Mutating a nanobody against a HutD-family protein

A glutamate on a strand of the target, a HutD-family protein from Bdellovibrio bacteriovorus, is the most distinctive residue of this site: the starting nanobody reaches it from both CDR1 and CDR2. All structures here are models, and whether a mutation helps or hurts binding is calculated, with no experiment to confirm it.

Target sequence: MIQLLKSSSYQRMPWKNGLGVTDQIDLAASEIKSSQPYAWRLSSALVAASNPFSIFEGYNRLLSVVEGDGLILNQNPLLPLQVCEFSGDDHTDCQLIGSPVRDLGLIFNPKTHRARMQFHTLPNVSESVFSLREEIQFFYVVQGKMRMAGQTAEAQDCFKLTQETQVKIQNTGSETLGYYQISLSHI

Starting nanobody: EVQLVESGGGLVQPGGSLRLSCAASDYTFNANTMGWYRQAPGKGREFVAAILRSGDIAYADSVKGRFTISRDNSKNTVYLQMNSLRAEDTAVYYCAARLSILIPGNYWGQGTQVTVSS

Here is the predicted structure of the unmutated complex.
């Protein structure tokens, strides 16, 4: 099954401290007793000021900066389009390198799921075919327009694929397509 | 080949207002992150306000509630309305644009001076 998730449909959750906003893209219910009601959550957040991350006990995180100058996480820089994996158990100081950022993040329970996040580009007027091994695939558009299964995703939109073994991605536009592939499977 | 031209700086009394403009030469202006930074004498450049590619607007804490960023896509122009100005707002204000996430760095204007003094 291939679903287009438009950014206009995301659940917007302003932070209590007023220093950011989380746009929840999708989640799955937890399968075991855990600190969160979900097994994993995919989101994109506006980080408007330096502030520490929340604790997500028993969870791992994948994070990238998709707009802005970057972040410093516990003194380690995270530049745009780099992927960082870290524990949700840890205290994580987060400082802006410069401008506010928009990030893309996956929080997942490593007892039930494994995940990976990978950035790709596709030149103008070209296509790629992916062989897919994971149960769930997300294709999040950072720049340009992605065509898949007769539908078009724009920046911040996301395709969700469930139980697909192959997909064709097309860039029929005039700019380079930049996107993240997020893959999830049960352990 | 994007050029950014700031205007609207000047001398103003504390409590006064100024409106900065930044005109861009690129018709893809509304698809890019645009923002304002400032640099006071002897200090590093600091973030002021931005309209992100997502359409979200963000402000530095020091200017929140006093400054308003906006854009007019028909004129390829971003504005910074600065109200309730204080001496600490004295700086050179720079317009910045990130045209593509795939290309590191920002394009910068030449800057416009804002001086808040009685």

Residues are numbered sequentially along each chain, not by an antibody scheme. The glutamate is the target's E67, contacted by the binder's T33, L52 and R53. Each mutant is made from, and compared with, the best design so far.

1. Q: Is binding predicted to be tighter or looser after A58L? A: Neither, really. The binder's A58, in CDR2, rests on the target's P100. Leucine keeps that contact and also reaches the target's L46. There seems to be room for a larger nonpolar group, but filling it brings no clear benefit, so alanine stays.

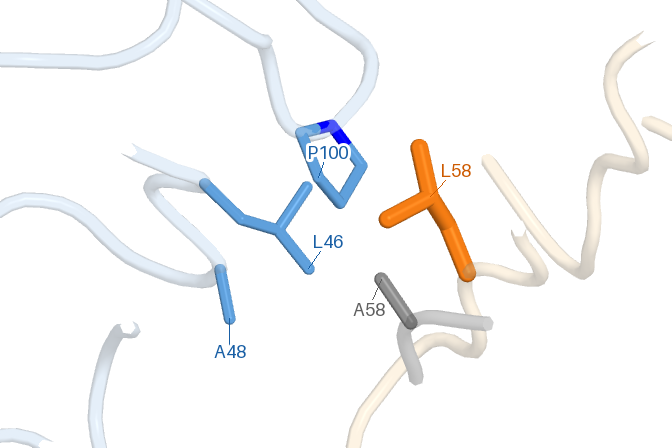
A58L beside the target's L46, A48 and P100, with the old side chain gray, the new one orange and target residues blue. The close-ups each come from a single predicted structure, whose polar contacts are dashed; the text follows the consensus of the predictions, so the two can differ.

2. Q: How does the T33D mutant fare in the prediction? A: It fares worse. The binder's T33, in CDR1, hydrogen-bonds to the target's E67. With aspartate, the complex cannot be modelled reliably. A likely reason is that a hydroxyl able to donate a hydrogen bond gives way to a carboxylate, which would repel the glutamate. Threonine is kept.

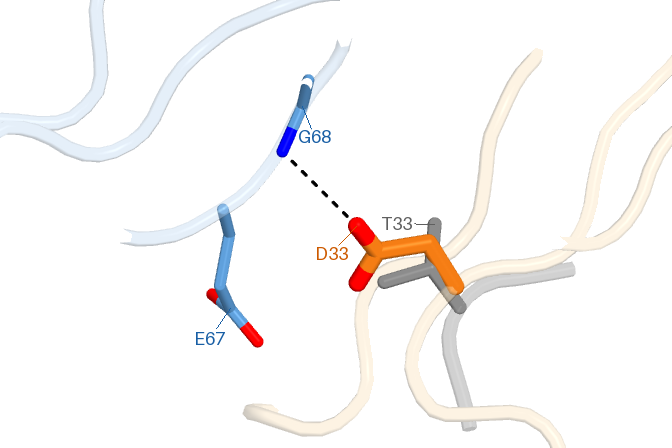
T33D with the target's E67 and G68.

3. Q: Does the modelled L52I mutant hold the target more tightly? A: Seemingly not; its grip loosens. Both leucine and isoleucine at this CDR2 position lie against the target's E67, but the mutant loses the backbone hydrogen bond from the binder's I101 to the target's Q143. Isoleucine branches closer to the main chain, which may shift how the nanobody sits. The mutation is dropped.

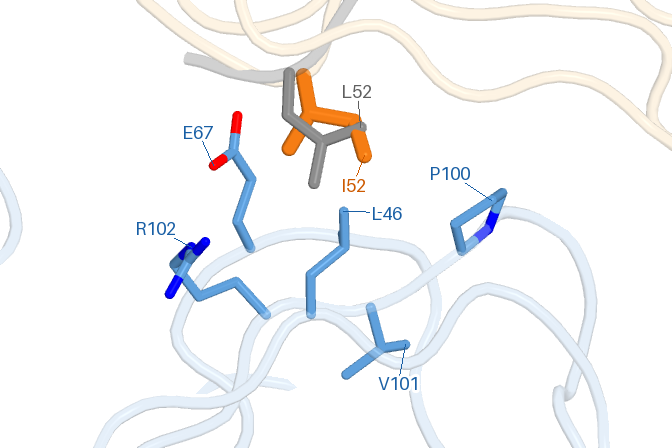
L52I among the target's L46, E67, P100, V101 and R102.

4. Q: Should we expect tighter or looser binding after I57R? A: About the same. The binder's I57, in CDR2, only grazes the target's L46, and arginine finds no lasting partner. A side chain so marginal to the interface can apparently take a charge without much consequence. Isoleucine remains.

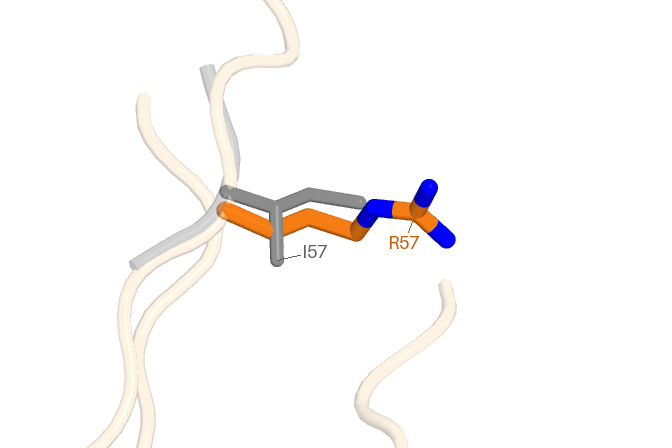
I57R, with no target residue near enough to be drawn.

5. Q: How does R53K compare, by computation, with the best design so far? A: It does worse. The binder's R53, in CDR2, lies against the target's E67 and hydrogen-bonds to it through the backbone. The lysine mutant yields no trustworthy pose. Since the charge is unchanged, arginine's reach or its flat guanidinium group may be what matters. Arginine is retained.

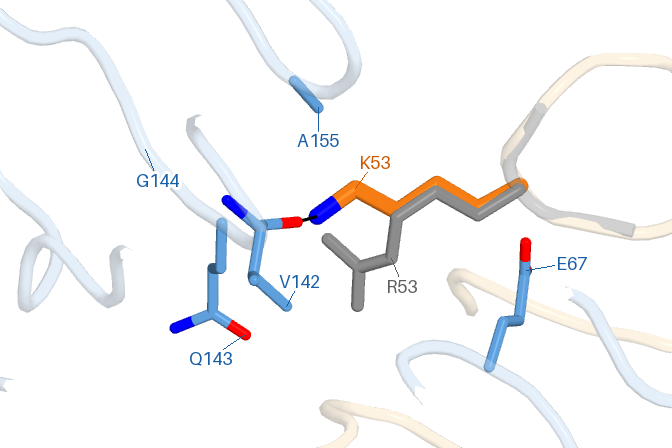
R53K near the target's E67, V142 and Q143.

6. Q: Is the R98H mutant predicted to grip more tightly? A: Seemingly not; its grip stays similar. In CDR3, the binder's R98 makes a salt bridge with the target's D69 and a hydrogen bond to the backbone of the target's G68. Histidine replaces these with a hydrogen bond to D69, suggesting that a polar link can serve without a full charge. The mutation is not adopted.

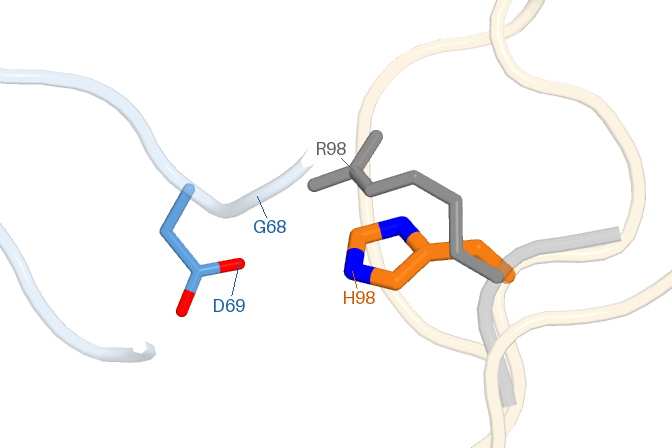
R98H with the target's G68 and D69.

7. Q: Tighter or looser computed binding after S100H? A: Much the same. The binder's S100, in CDR3, hydrogen-bonds to the target's Q143. Histidine merely brushes that glutamine, and the binder's L102 stops packing against it too. The contacts do not explain why these losses cost so little. Serine stays.

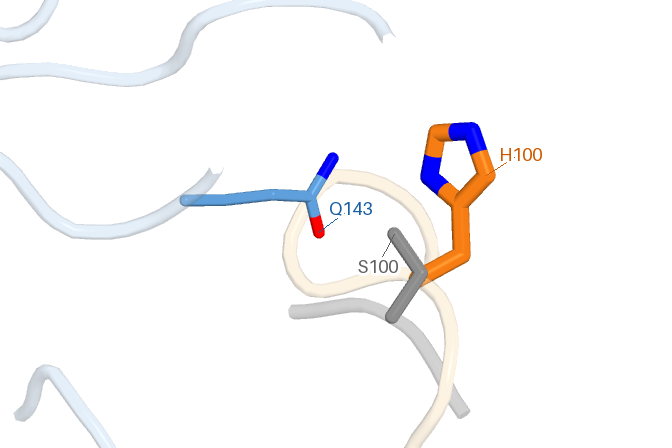
S100H beside the target's Q143.

8. Q: How is the S54H mutant expected to fare? A: About equally. The binder's S54, in CDR2, lightly touches the target's E67, R102 and Q156, whereas histidine packs against Q156 and hydrogen-bonds to it. Meanwhile the binder's I101 gains contact with the target's E67 but loses its backbone hydrogen bond to the target's Q143. Gains and losses may cancel, and serine is kept.

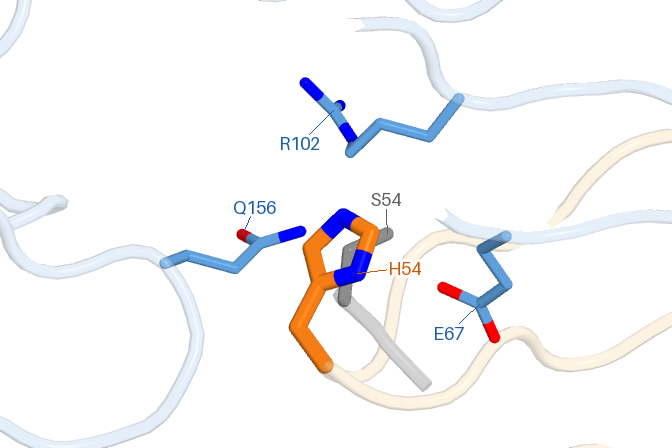
S54H with the target's E67, R102 and Q156.

9. Q: Does I101F give a firmer hold in the model? A: Seemingly not; the hold is similar. The binder's I101, in CDR3, sits against the target's nonpolar V66, P80, L81 and V142, with a backbone hydrogen bond to the target's Q143. Phenylalanine preserves all this and extends to the target's F119 and Y180. The patch accommodates a ring, but broader contact alone does not appear to help. Isoleucine remains.

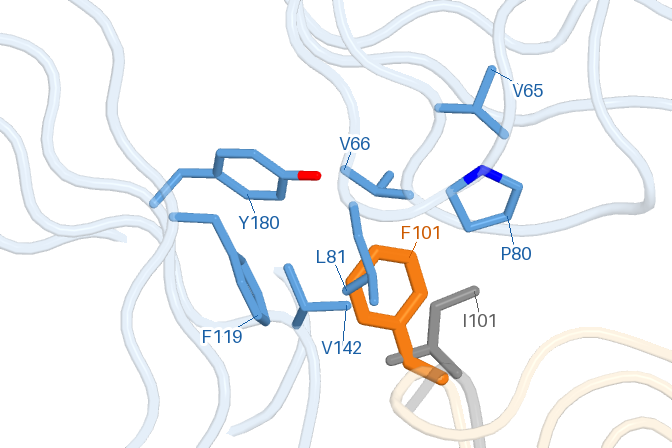
I101F among target residues including V66, L81, F119, V142 and Y180.

10. Q: Is predicted binding tighter or looser after Y59W? A: Looser. The binder's Y59, in CDR2, hardly meets the target's A48, and the same is true of tryptophan, so the contacts do not account for the loss. Tyrosine might support the nanobody's own structure, though that is conjecture. It stays in place.

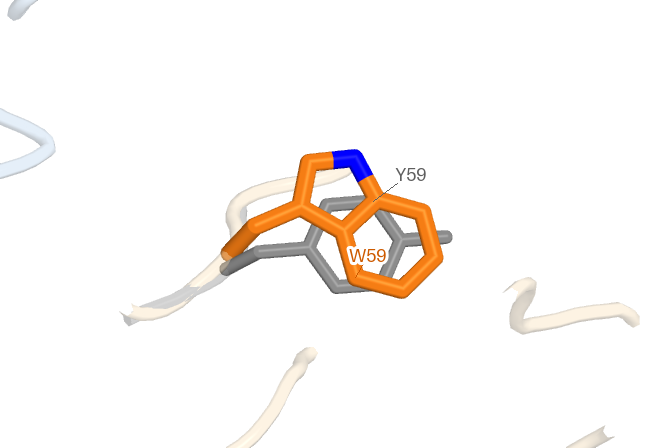
Y59W, with no target residue close enough to show.

11. Q: How does the L52F mutant fare by computation? A: It fares better. The binder's L52 packs against the target's E67, while phenylalanine also reaches the target's L46 and P100. Its flat ring plausibly covers nonpolar surface that neither leucine nor isoleucine spans. L52F is carried forward into the best design so far.

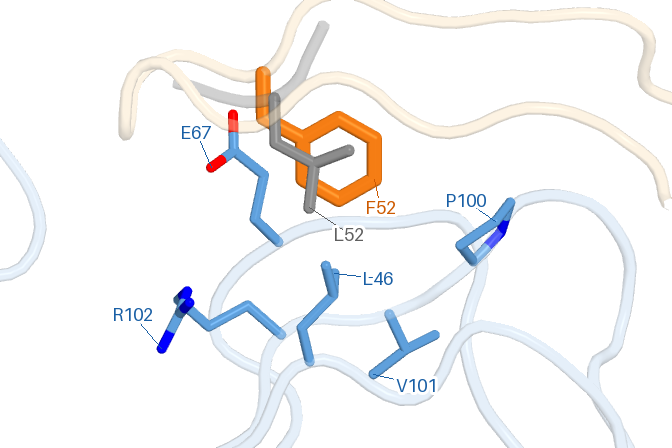
L52F amid the target's L46, E67, P100, V101 and R102.

12. Q: Is the F52S mutant expected to hold on more tightly? A: Seemingly not; its grip loosens greatly. The binder's F52 spans the target's L46, E67 and P100, and with serine no dependable pose emerges. A small polar side chain would leave that surface uncovered, consistent with a need for nonpolar bulk of a suitable shape. Phenylalanine is kept.

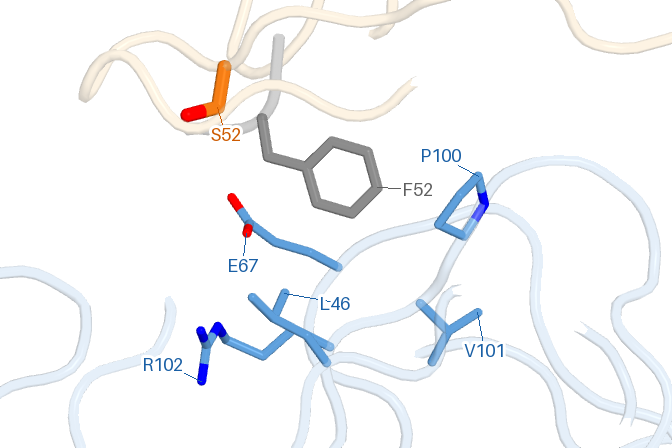
F52S with the target's L46, E67, P100, V101 and R102.

13. Q: Tighter or looser modelled binding after A58V? A: Neither, really. Like the binder's A58, valine touches the target's P100, and it adds the target's L46 and A48. The binder's framework residue F47, however, loses contact with the target's S99. As with leucine, extra bulk here seems tolerated but unrewarded. Alanine stays.

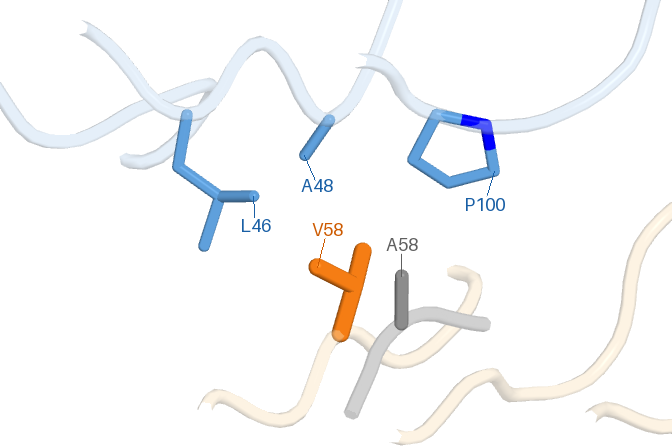
A58V beside the target's L46, A48 and P100.

14. Q: How is R53K predicted to fare now that the binder has F52? A: It fares worse. In this design the binder's R53 keeps its backbone hydrogen bond to the target's E67, packs against the target's Q143 and forms a salt bridge with the target's E175. Lysine makes no persistent contact. Its failure in both backgrounds suggests that positive charge is not enough, and arginine is retained.

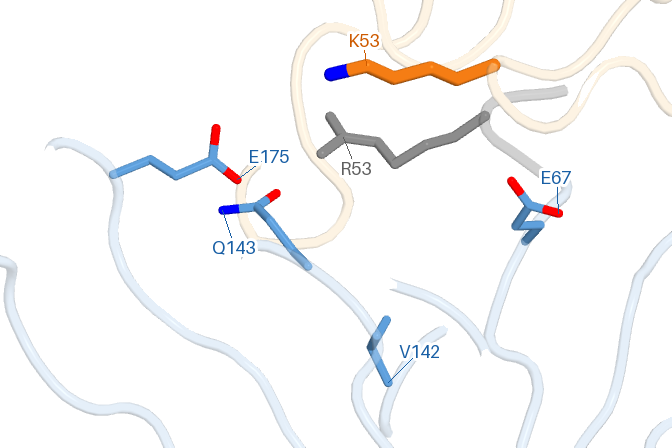
R53K near the target's E67, V142, Q143 and E175.

15. Q: Does the R98T mutant hold on more tightly in the calculation? A: Seemingly not; its grip weakens. The binder's R98 forms a salt bridge with the target's D69, whereas threonine has no stable contact with the target. It is probably too short to reach the aspartate, which histidine could still hydrogen-bond to. Arginine stays.

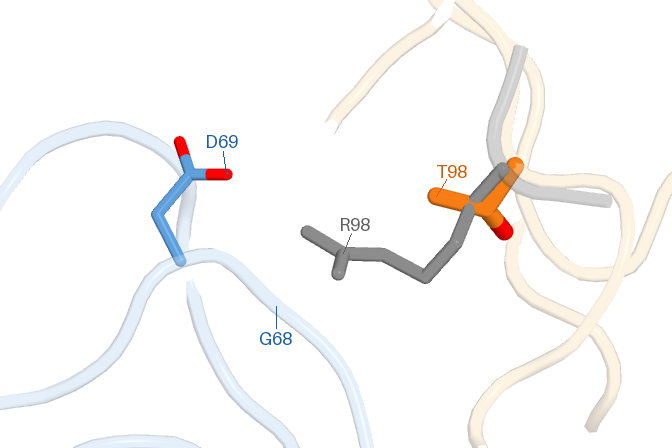
R98T with the target's G68 and D69.

16. Q: Is binding expected to be tighter or looser after I101L? A: Far tighter. Here the binder's I101 packs against the target's L81 and V142. Leucine trades L81 for the target's E67, keeping V142 and the backbone hydrogen bond to the target's Q143. The binder's S54 gains backbone hydrogen bonds to the target's E67 and Q156, and the binder's L102 exchanges the target's T121 for G178. Since the larger phenylalanine made little difference in an earlier background, shape is the likelier cause: leucine may let CDR2 and CDR3 settle better together. I101L is carried forward.

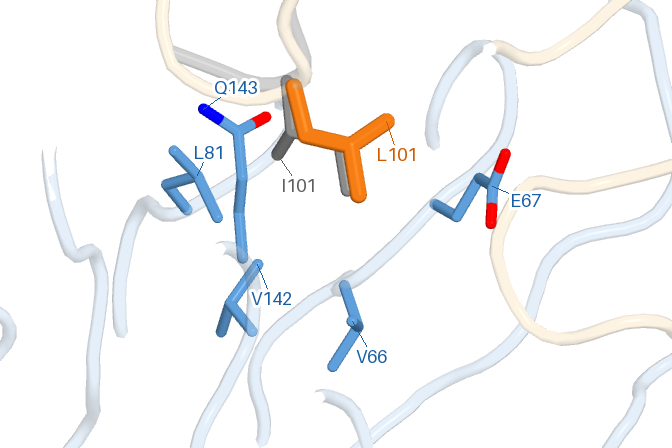
I101L among the target's V66, E67, L81, V142 and Q143.

17. Q: How does the modelled Y59R mutant compare with the best design so far? A: It fares far worse. The binder's Y59 just skims the target's A48 and P100, and arginine holds no contact. Elsewhere, the binder's R53 loses the target's Q143 and E175, and the binder's S54 loses its backbone bond to the target's E67. New contacts from the binder's N32, F52 and R98, to the target's Q143, L46 and G68 respectively, apparently fail to compensate. As tryptophan also hurt, tyrosine may help position CDR2 indirectly. It is kept.

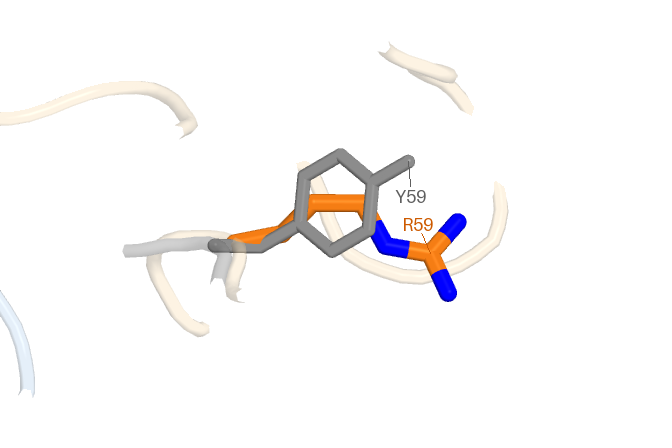
Y59R, with no target residue within drawing range.

The best design overall is L52F+I101L, predicted to bind far better than the starting nanobody, with a confidently modelled interface.

Final nanobody: EVQLVESGGGLVQPGGSLRLSCAASDYTFNANTMGWYRQAPGKGREFVAAIFRSGDIAYADSVKGRFTISRDNSKNTVYLQMNSLRAEDTAVYYCAARLSLLIPGNYWGQGTQVTVSS

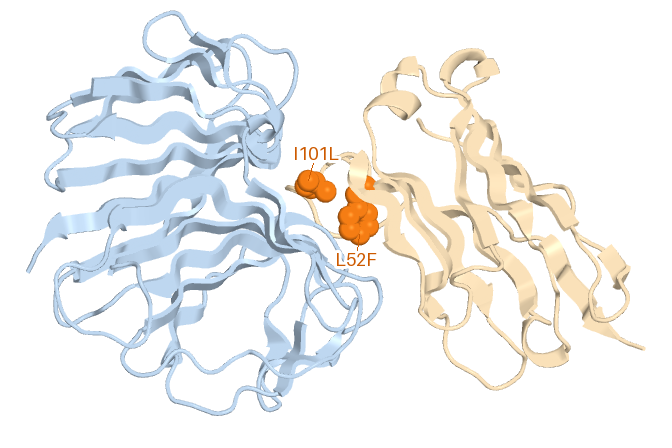
The whole final complex, with the target pale blue, the binder pale orange and the side chains that differ from the start as orange spheres.

What does this target want from a binder? The predictions favor surrounding its E67 with well-fitted side chains: an aromatic ring at binder position 52, extending to the target's P100 and V101; leucine at binder position 101, against the target's V142; and a hydrogen-bonding threonine at binder position 33. They favor arginine at binder position 53, where it reaches the target's E175, and tyrosine at 59 despite its scant contact. Binder position 98 seems to need a polar side chain long enough to reach the target's D69, although that contact is not evident in the final model.

The binder's Y37, F47, D56 and L102 also carry the modelled interface, meeting the target's D69, P100, R102 and F119 respectively, but none was varied. The substitutions tried at binder positions 54, 57, 58 and 100 make little predicted difference. On the binder, the predictions argue against aspartate at 33, isoleucine or serine at 52, lysine at 53, tryptophan or arginine at 59, and threonine at 98. Throughout, they favor a well-matched shape over simply touching more of the target.